# Editing an antibody against a carboxymuconolactone decarboxylase-like protein

The target is a bacterial protein containing a carboxymuconolactone decarboxylase-like domain. An antibody Fv approaches it at a site made of helices and adjoining loops. Every structure and effect on binding described here comes from computation, not experiment.

Target sequence: MQPGAPAGDTPPPQPPWLSVIEHRDPQFADSYLAMRERILKDGAIPAKYKLLIGMVTDAIAAHPDGVRTLADNARAAGATEPEVTEAVEVGYLYGGTAALVMGANAFGG

Starting antibody: VH: QVQLKESGPGLVAPSQSLSITCTVSGFSLKYYLVNWVRQPPGKGLEWLGMINAVGSTDYNSALKSRLSISKDNSKSQVFLKMNSLHTDDTARYYCAREQQNALKYWGQGTTLTVSS VL: DIQMTQSPASLSASVGETVTITCRASGNLYRGLAWYQQKQGKSPQLLVYYASRLADGVPSRFSGSGSGTQYSLKINSLQPEDFGSYYCQHAADPPRTFGGGTKLEIK

Here is the predicted structure of the unmutated complex.
Amino acid sequence: MQPGAPAGDTPPPQPPWLSVIEHRDPQFADSYLAMRERILKDGAIPAKYKLLIGMVTDAIAAHPDGVRTLADNARAAGATEPEVTEAVEVGYLYGGTAALVMGANAFGG
Amino acid sequence: QVQLKESGPGLVAPSQSLSITCTVSGFSLKYYLVNWVRQPPGKGLEWLGMINAVGSTDYNSALKSRLSISKDNSKSQVFLKMNSLHTDDTARYYCAREQQNALKYWGQGTTLTVSS
Amino acid sequence: DIQMTQSPASLSASVGETVTITCRASGNLYRGLAWYQQKQGKSPQLLVYYASRLADGVPSRFSGSGSGTQYSLKINSLQPEDFGSYYCQHAADPPRTFGGGTKLEIK
């Protein structure tokens, strides 16, 4: 199972941390990926907006690779550039300039 | 390695319907958008529509009433259907995978001729 | 829907010249704009995404620029392999409308 859409040309590898967990407990890794899919699929909130929520959360948590990946996943799920831009601005409102700096990673720097 | 390949009927009579299949490999349709683009002979590129990772579609506004895009993730196939064909629909039809808001990977295209 | 106006429709230039192709949108693209090259008989190839980022393998003599509604593709020191057709594409939101194209011919 793949954790999300990649930024590059090849199919996404599993993140290294999940591979570490999977070697120790493959059933747990399978359950994690199933839960991730359940949470992020279309539901009461469209998947694109759940992915933007994750992107803003990663901007506030100072996880720049997560911001980039989740923005790209949101676009793959139908998020538009105005929507990504507004989500980054929401991150600024509640996370300050540090979150805004991280949020710029949504646009590839 | 990412590949897309279009297959279609080649020749169709006016008023009939078109069905083209895009078979993809090297990536999962669960995570990527696919676009359809056509090019009439000697003319420019015309965007037809797209299907996103979660299965939602968008269409060229002028063609929306005649177009339907769908996919089968398990078969790695995307389908373009167009009804009520005119001779003006004669074109090369491409599928392309979107990445970073751009069409990085294109199929070779398949030619449709609409002729009586 | 956003309208895309690409100019010029055709252009002749000599090897070594610098050429600029422009694309104007009827509304803000938020730099969501791509440029493609198409050689005769071939599928289009991506040159530029996000208005100014070169796709992998594209020579540095190509550059994209612009923001808002005005965008340009510049080809410095034109080479024989650069002739063909060029298209801009609105990529900020659907519909993903292409510009009308520019045919670049080498004298």

Numbering is sequential along each chain. Antibody residues are marked heavy or light, and unmarked residues belong to the target. Initially, the heavy chain covers Ala76 and Ala77, while the light chain meets Thr80, Glu81 and Pro82. Each step edits the incumbent, the best design so far, and is judged against it.

## Step 1

What does heavy K30D do in CDR-H1?

Result: It is predicted to weaken binding and is dropped. Heavy Lys30 forms a salt bridge with Glu37, whereas the variant cannot be placed reliably. Aspartate probably turns that attraction into repulsion.

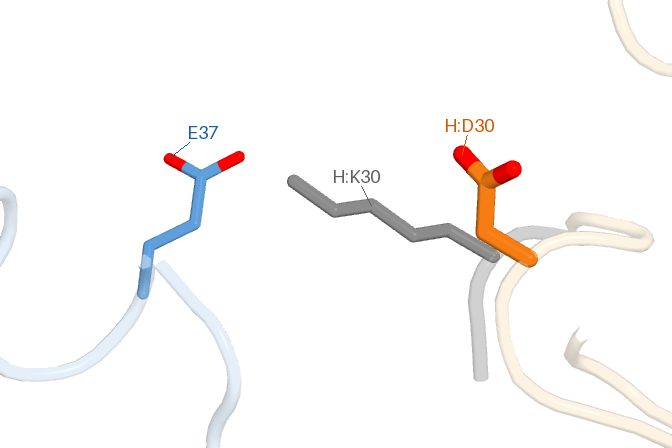
Heavy K30D beside Glu37, with the old side chain gray, the new one orange and the target blue. Only one of the repeated predictions is pictured each time, with dashes for its possible hydrogen bonds; only those that persist from model to model count as bonds in the text.

## Step 2

How does heavy L33A fare in CDR-H1?

Result: The variant is a poorer predicted binder, so the incumbent stands. Heavy Leu33 rests against Ala76, and alanine is probably too short to keep that nonpolar contact, though the variant's position is uncertain.

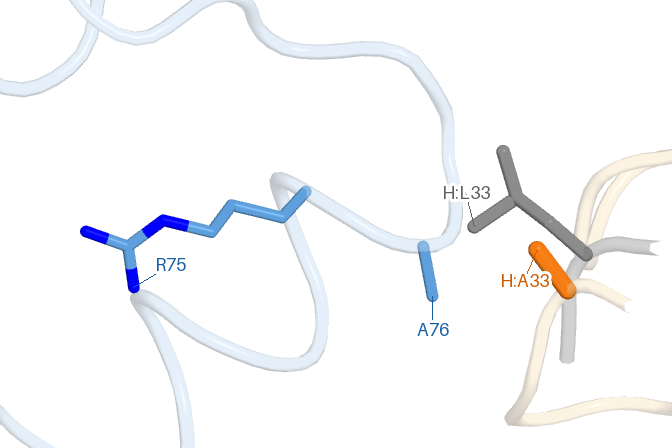
Heavy L33A near Arg75 and Ala76.

## Step 3

What follows from heavy V54F in CDR-H2?

Result: It is predicted to strengthen binding greatly and is carried forward. Heavy Val54 lies against charged Asp42, while phenylalanine reaches Lys41, Ala47 and Ala77. Their methyl groups and hydrocarbon stretches plausibly suit a large ring.

The antibody also shifts. Heavy Asn101 gains contact with Arg75 and Glu81 and a hydrogen bond to the Ala79 backbone, while light Ala92 releases Glu81 and light Asp93 leaves Thr80.

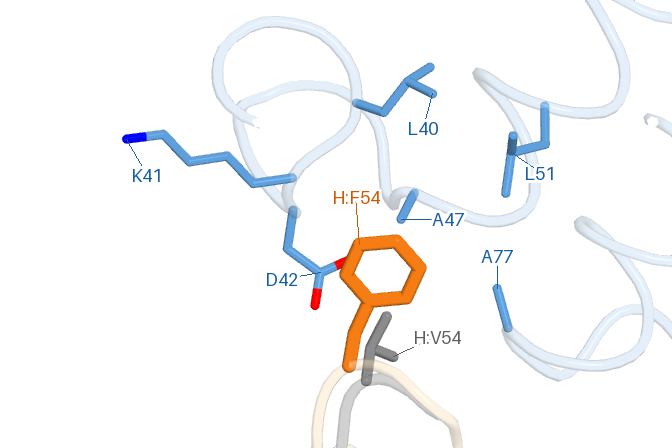
Heavy V54F among Lys41, Asp42, Ala47 and Ala77.

## Step 4

What happens with heavy Y31L + A53G, in CDR-H1 and CDR-H2?

Result: This is a far poorer predicted binder and is discarded. In the incumbent, heavy Tyr31 lies on Pro12 and Pro13, and heavy Ala53 sits against Ala76, their backbones hydrogen-bonded. The variant has no dependable placement. Losing the ring or loosening the loop with glycine could be responsible.

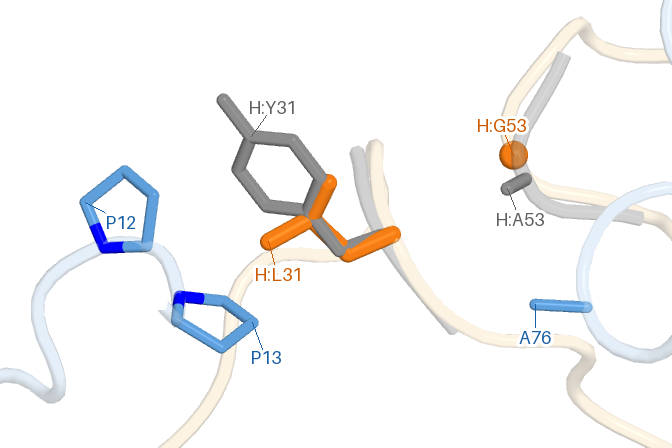
Heavy Y31L + A53G laid onto the incumbent's pose, with Pro12, Pro13 and Ala76.

## Step 5

How does heavy S28P + light A91G, in CDR-H1 and CDR-L3, compare?

Result: The pair is predicted to weaken binding sharply and is dropped. Heavy position 28 makes no lasting contact either way. Light Ala91 shares a backbone hydrogen bond with Glu81, which glycine only grazes. Heavy Asn101 also loses its bond to Ala79, and light Tyr50 its contact with Glu81. Glycine's flexibility may be the cause, but proline could also distort its own loop.

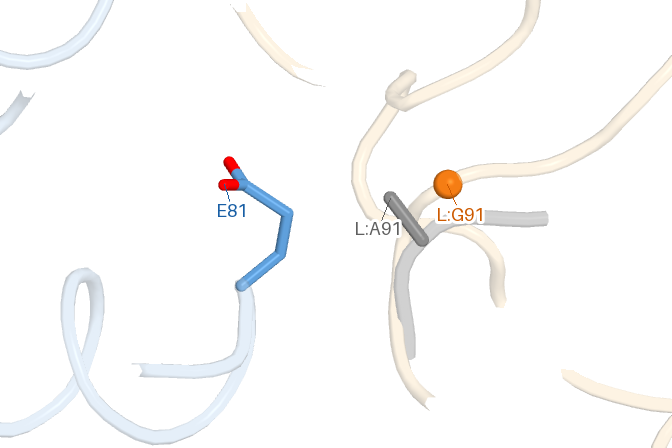
Light A91G beside Glu81.

## Step 6

What comes of heavy F54V + L103M, in CDR-H2 and CDR-H3?

Result: Predicted binding weakens, and the incumbent stays. Valine merely brushes Asp42, Ala47 and Ala77, and heavy position 103 stays out of steady contact. The antibody shifts, bringing light Tyr30 and light Ala92 onto Glu81 but drawing heavy Leu33 off Ala76 and heavy Asn101 off Arg75 and Ala79. Given step 3, the missing ring is the likely cause.

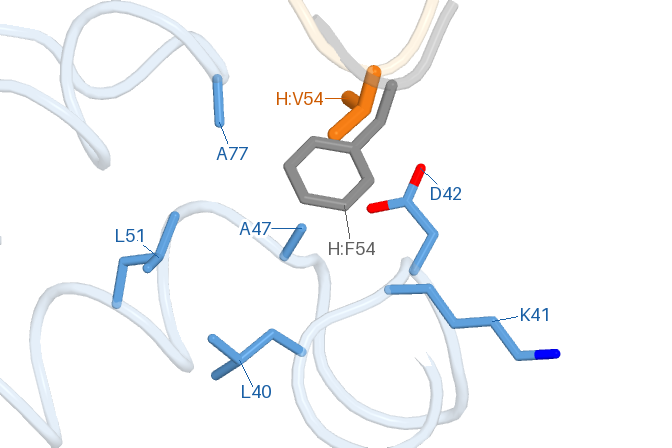
Heavy F54V among Lys41, Asp42, Ala47 and Ala77.

## Step 7

What does light L29I + Y30I do in CDR-L1?

Result: It gives a much poorer predicted binder and is set aside. Light Leu29 only skims Glu81 and Pro82, but light Tyr30 lies against Pro82 and Thr85. Aromatic rings stack well on proline, so the tyrosine may be the greater loss, although neither edit is isolated and the variant's pose is unreliable.

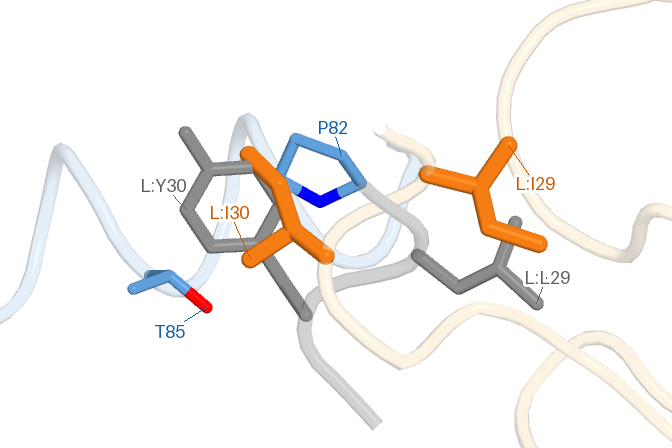
Light L29I + Y30I near Pro82 and Thr85.

## Step 8

How does heavy N101T + light Y30L fare, in CDR-H3 and CDR-L1?

Result: It is predicted to weaken binding greatly and is not kept. Heavy Asn101 touches Arg75 and hydrogen-bonds to Glu81 and the Ala79 backbone. Threonine may fall short of those partners, and leucine removes the light chain's ring from Pro82. With no trustworthy pose for the variant, either explanation remains possible.

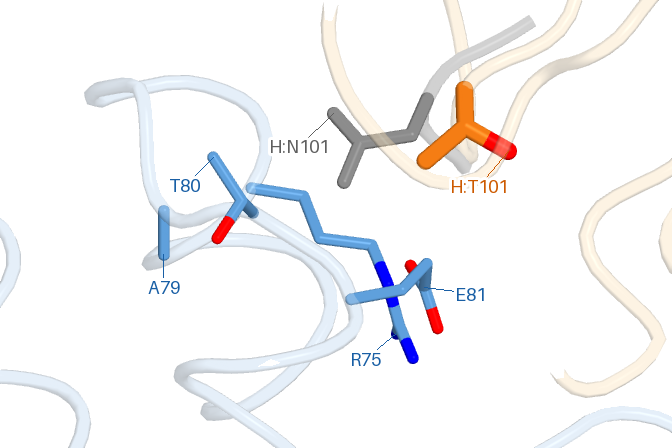
Heavy N101T with Arg75, Ala79, Thr80 and Glu81.

## Step 9

What follows from light R53Y + R96M, in CDR-L2 and CDR-L3?

Result: The variant is a far poorer predicted binder and is discarded. Light Arg53 hydrogen-bonds to the Phe107 backbone, and light Arg96 lightly meets Gly78, Ala79 and Thr80. The variant's placement is uncertain, but both edits remove charged groups suited to backbone carbonyls, which may explain the loss.

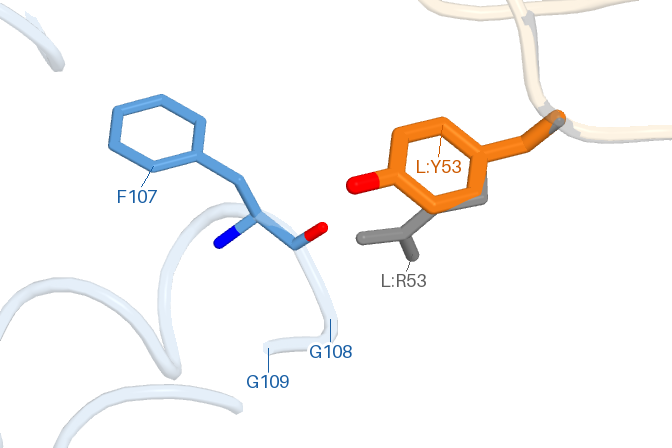
Light R53Y laid onto the incumbent's pose, with Phe107, Gly108 and Gly109.

## Step 10

What about light R96S alone?

Result: It is predicted to weaken binding, so arginine stays. Serine gives up the faint contact with Gly78 through Thr80, and heavy Ala53 no longer nestles against Ala76. The long arginine may help seat the antibody.

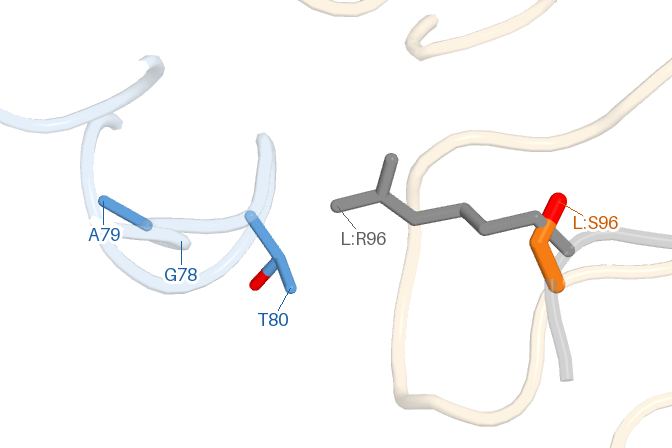
Light R96S near Gly78, Ala79 and Thr80.

## Step 11

How does heavy F54V + Q100N, in CDR-H2 and CDR-H3, compare?

Result: This much poorer predicted binder is dropped. Valine again loses the ring's contacts, and the antibody shifts, largely undoing the rearrangement of step 3. Heavy Gln100 grazes Asp72, Arg75 and Glu81, whereas asparagine grazes only Gly109. The shorter side chain may add to the cost.

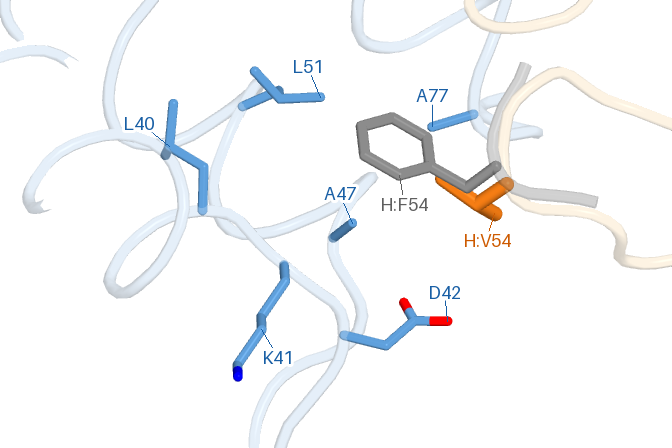
Heavy F54V with Lys41, Asp42, Ala47 and Ala77.

## Step 12

What happens with heavy E98Q + light Y50F, in CDR-H3 and CDR-L2?

Result: The variant is a better predicted binder and becomes the incumbent. Heavy Glu98 scarcely reaches Arg75, but glutamine hydrogen-bonds to its backbone, plausibly because an amide can donate to a carbonyl and a carboxylate cannot.

Light Phe50 stays against Arg75 and Phe107, giving up tyrosine's hydrogen bond to Arg75 and contact with Glu81. Light Tyr30 now meets Glu81, while heavy Asn101 releases Arg75 and Ala79. Neither edit can be credited alone.

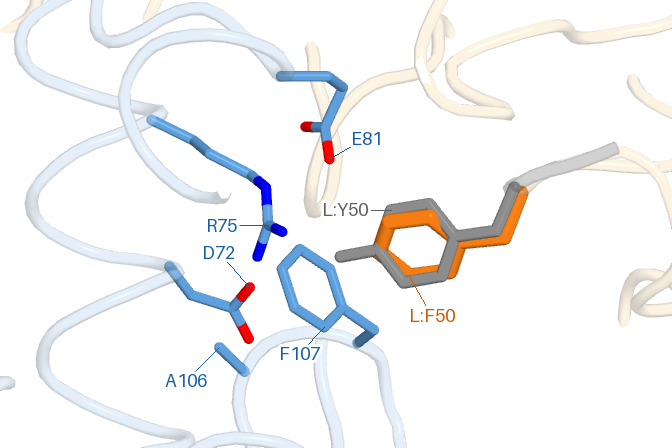
Light Y50F with Arg75, Glu81 and Phe107.

## Step 13

What does heavy D58N do in CDR-H2?

Result: Predicted binding is about the same, and the incumbent stays. Neither side chain holds a contact with the target, which probably explains why the charge matters little.

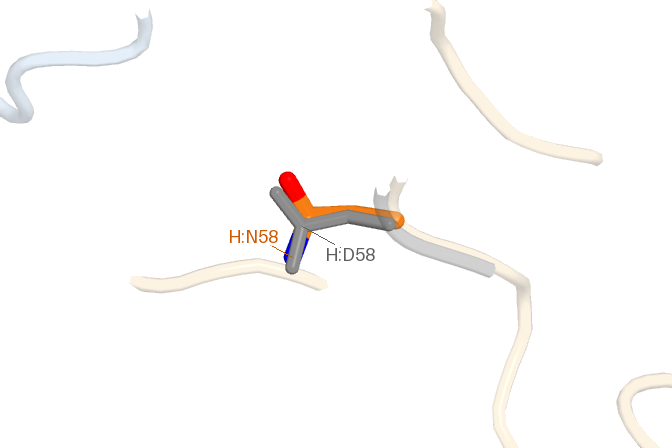
Heavy D58N, with no target residue close enough to draw.

## Step 14

What comes of heavy Q100K + light P95V, in CDR-H3 and CDR-L3?

Result: The pair is predicted to strengthen binding, and both edits are kept. Heavy Gln100 simply rests on Asp72. Lysine adds a salt bridge there, lies against Gly109 and hydrogen-bonds to the backbones of Gly108 and Gly109.

Elsewhere, heavy Phe54 reaches Leu40, heavy Tyr105 hydrogen-bonds to Asp9, and light Arg53 trades a bond to Gly108 for contact with Gly109. Light position 95 has no stable contact before or after. A positive charge among these oxygens is thus the likelier explanation, though it is not tested alone.

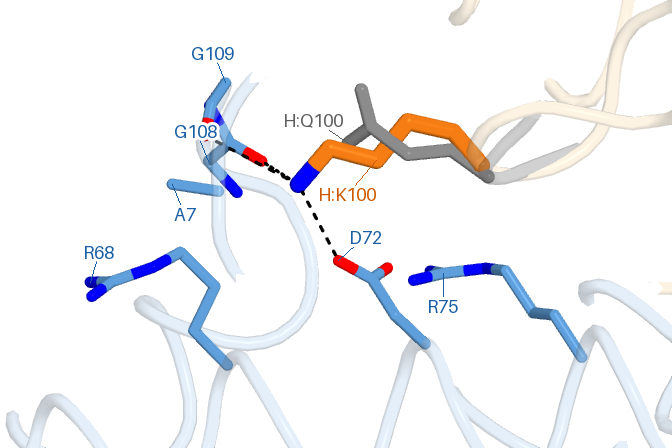
Heavy Q100K with Asp72, Gly108 and Gly109.

## Step 15

How does heavy Y31M + light R53K fare, in CDR-H1 and CDR-L2?

Result: Predicted binding hardly changes, and neither edit is kept. Methionine meets Pro12 in place of tyrosine's Gly4 and Pro13. Light Lys53 loses arginine's backbone bond to Phe107 and only brushes that region. Bonds from heavy Lys100 to Gly109 and heavy Tyr105 to Asp9 also go, perhaps offset by light Asp56 moving away from like-charged Asp9.

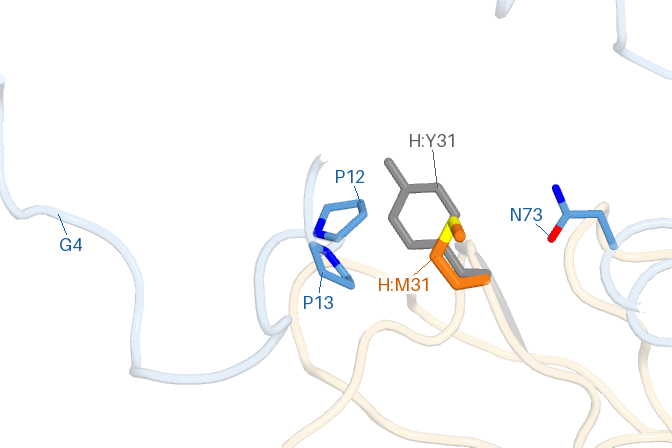
Heavy Y31M near Gly4, Pro12 and Pro13.

## Step 16

What follows from heavy Y31F in CDR-H1?

Result: It is a comparable predicted binder, so the incumbent stands. Phenylalanine leaves Gly4 and Pro13 and just grazes Ala76, suggesting that those tyrosine contacts contribute little.

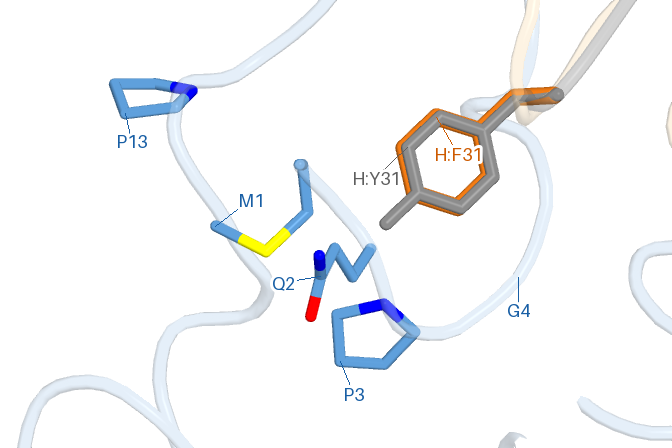
Heavy Y31F near Pro3, Gly4 and Pro13.

## What this target wants

The best design comes from step 14 and is a far better predicted binder than the start. It carries heavy V54F + E98Q + Q100K and light Y50F + P95V.

Final antibody: VH: QVQLKESGPGLVAPSQSLSITCTVSGFSLKYYLVNWVRQPPGKGLEWLGMINAFGSTDYNSALKSRLSISKDNSKSQVFLKMNSLHTDDTARYYCARQQKNALKYWGQGTTLTVSS VL: DIQMTQSPASLSASVGETVTITCRASGNLYRGLAWYQQKQGKSPQLLVYFASRLADGVPSRFSGSGSGTQYSLKINSLQPEDFGSYYCQHAADPVRTFGGGTKLEIK

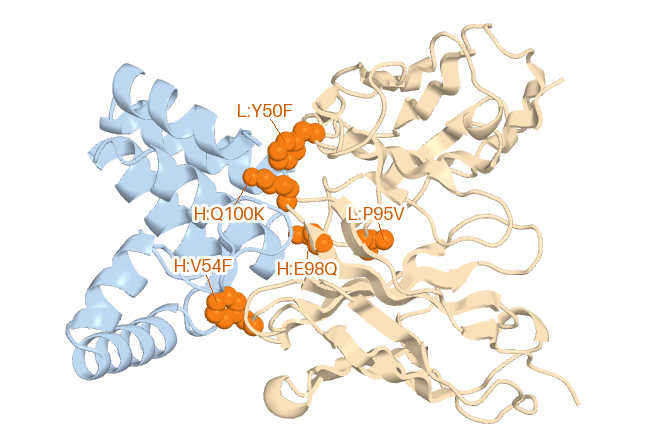
The final complex, with the target pale blue, the antibody pale orange and side chains that differ from the start as orange spheres.

On the heavy chain, the predictions most clearly favor a large nonpolar ring at position 54, against Leu40, Lys41, Ala47, Leu51 and Ala77. They also prefer leucine to alanine at heavy 33, over Ala76. Evidence from paired edits supports heavy Ala53 against Ala76, an amide at heavy 98 for the Arg75 backbone, lysine at heavy 100 for Asp72, and asparagine at heavy 101 for Glu81.

On the light chain, they favor arginine at position 96, by the Gly78 backbone. Less directly, they support aromatic rings at light 30 on Pro82 and light 50 on Arg75 and Phe107, alanine at light 91 by Glu81, and a basic residue at light 53.

The predictions argue against aspartate at heavy 30, against shrinking the main nonpolar contacts and, tentatively, against glycine where the antibody's backbone bonds to the target's. Heavy 58 tolerates asparagine, and heavy 31 phenylalanine, with little predicted change.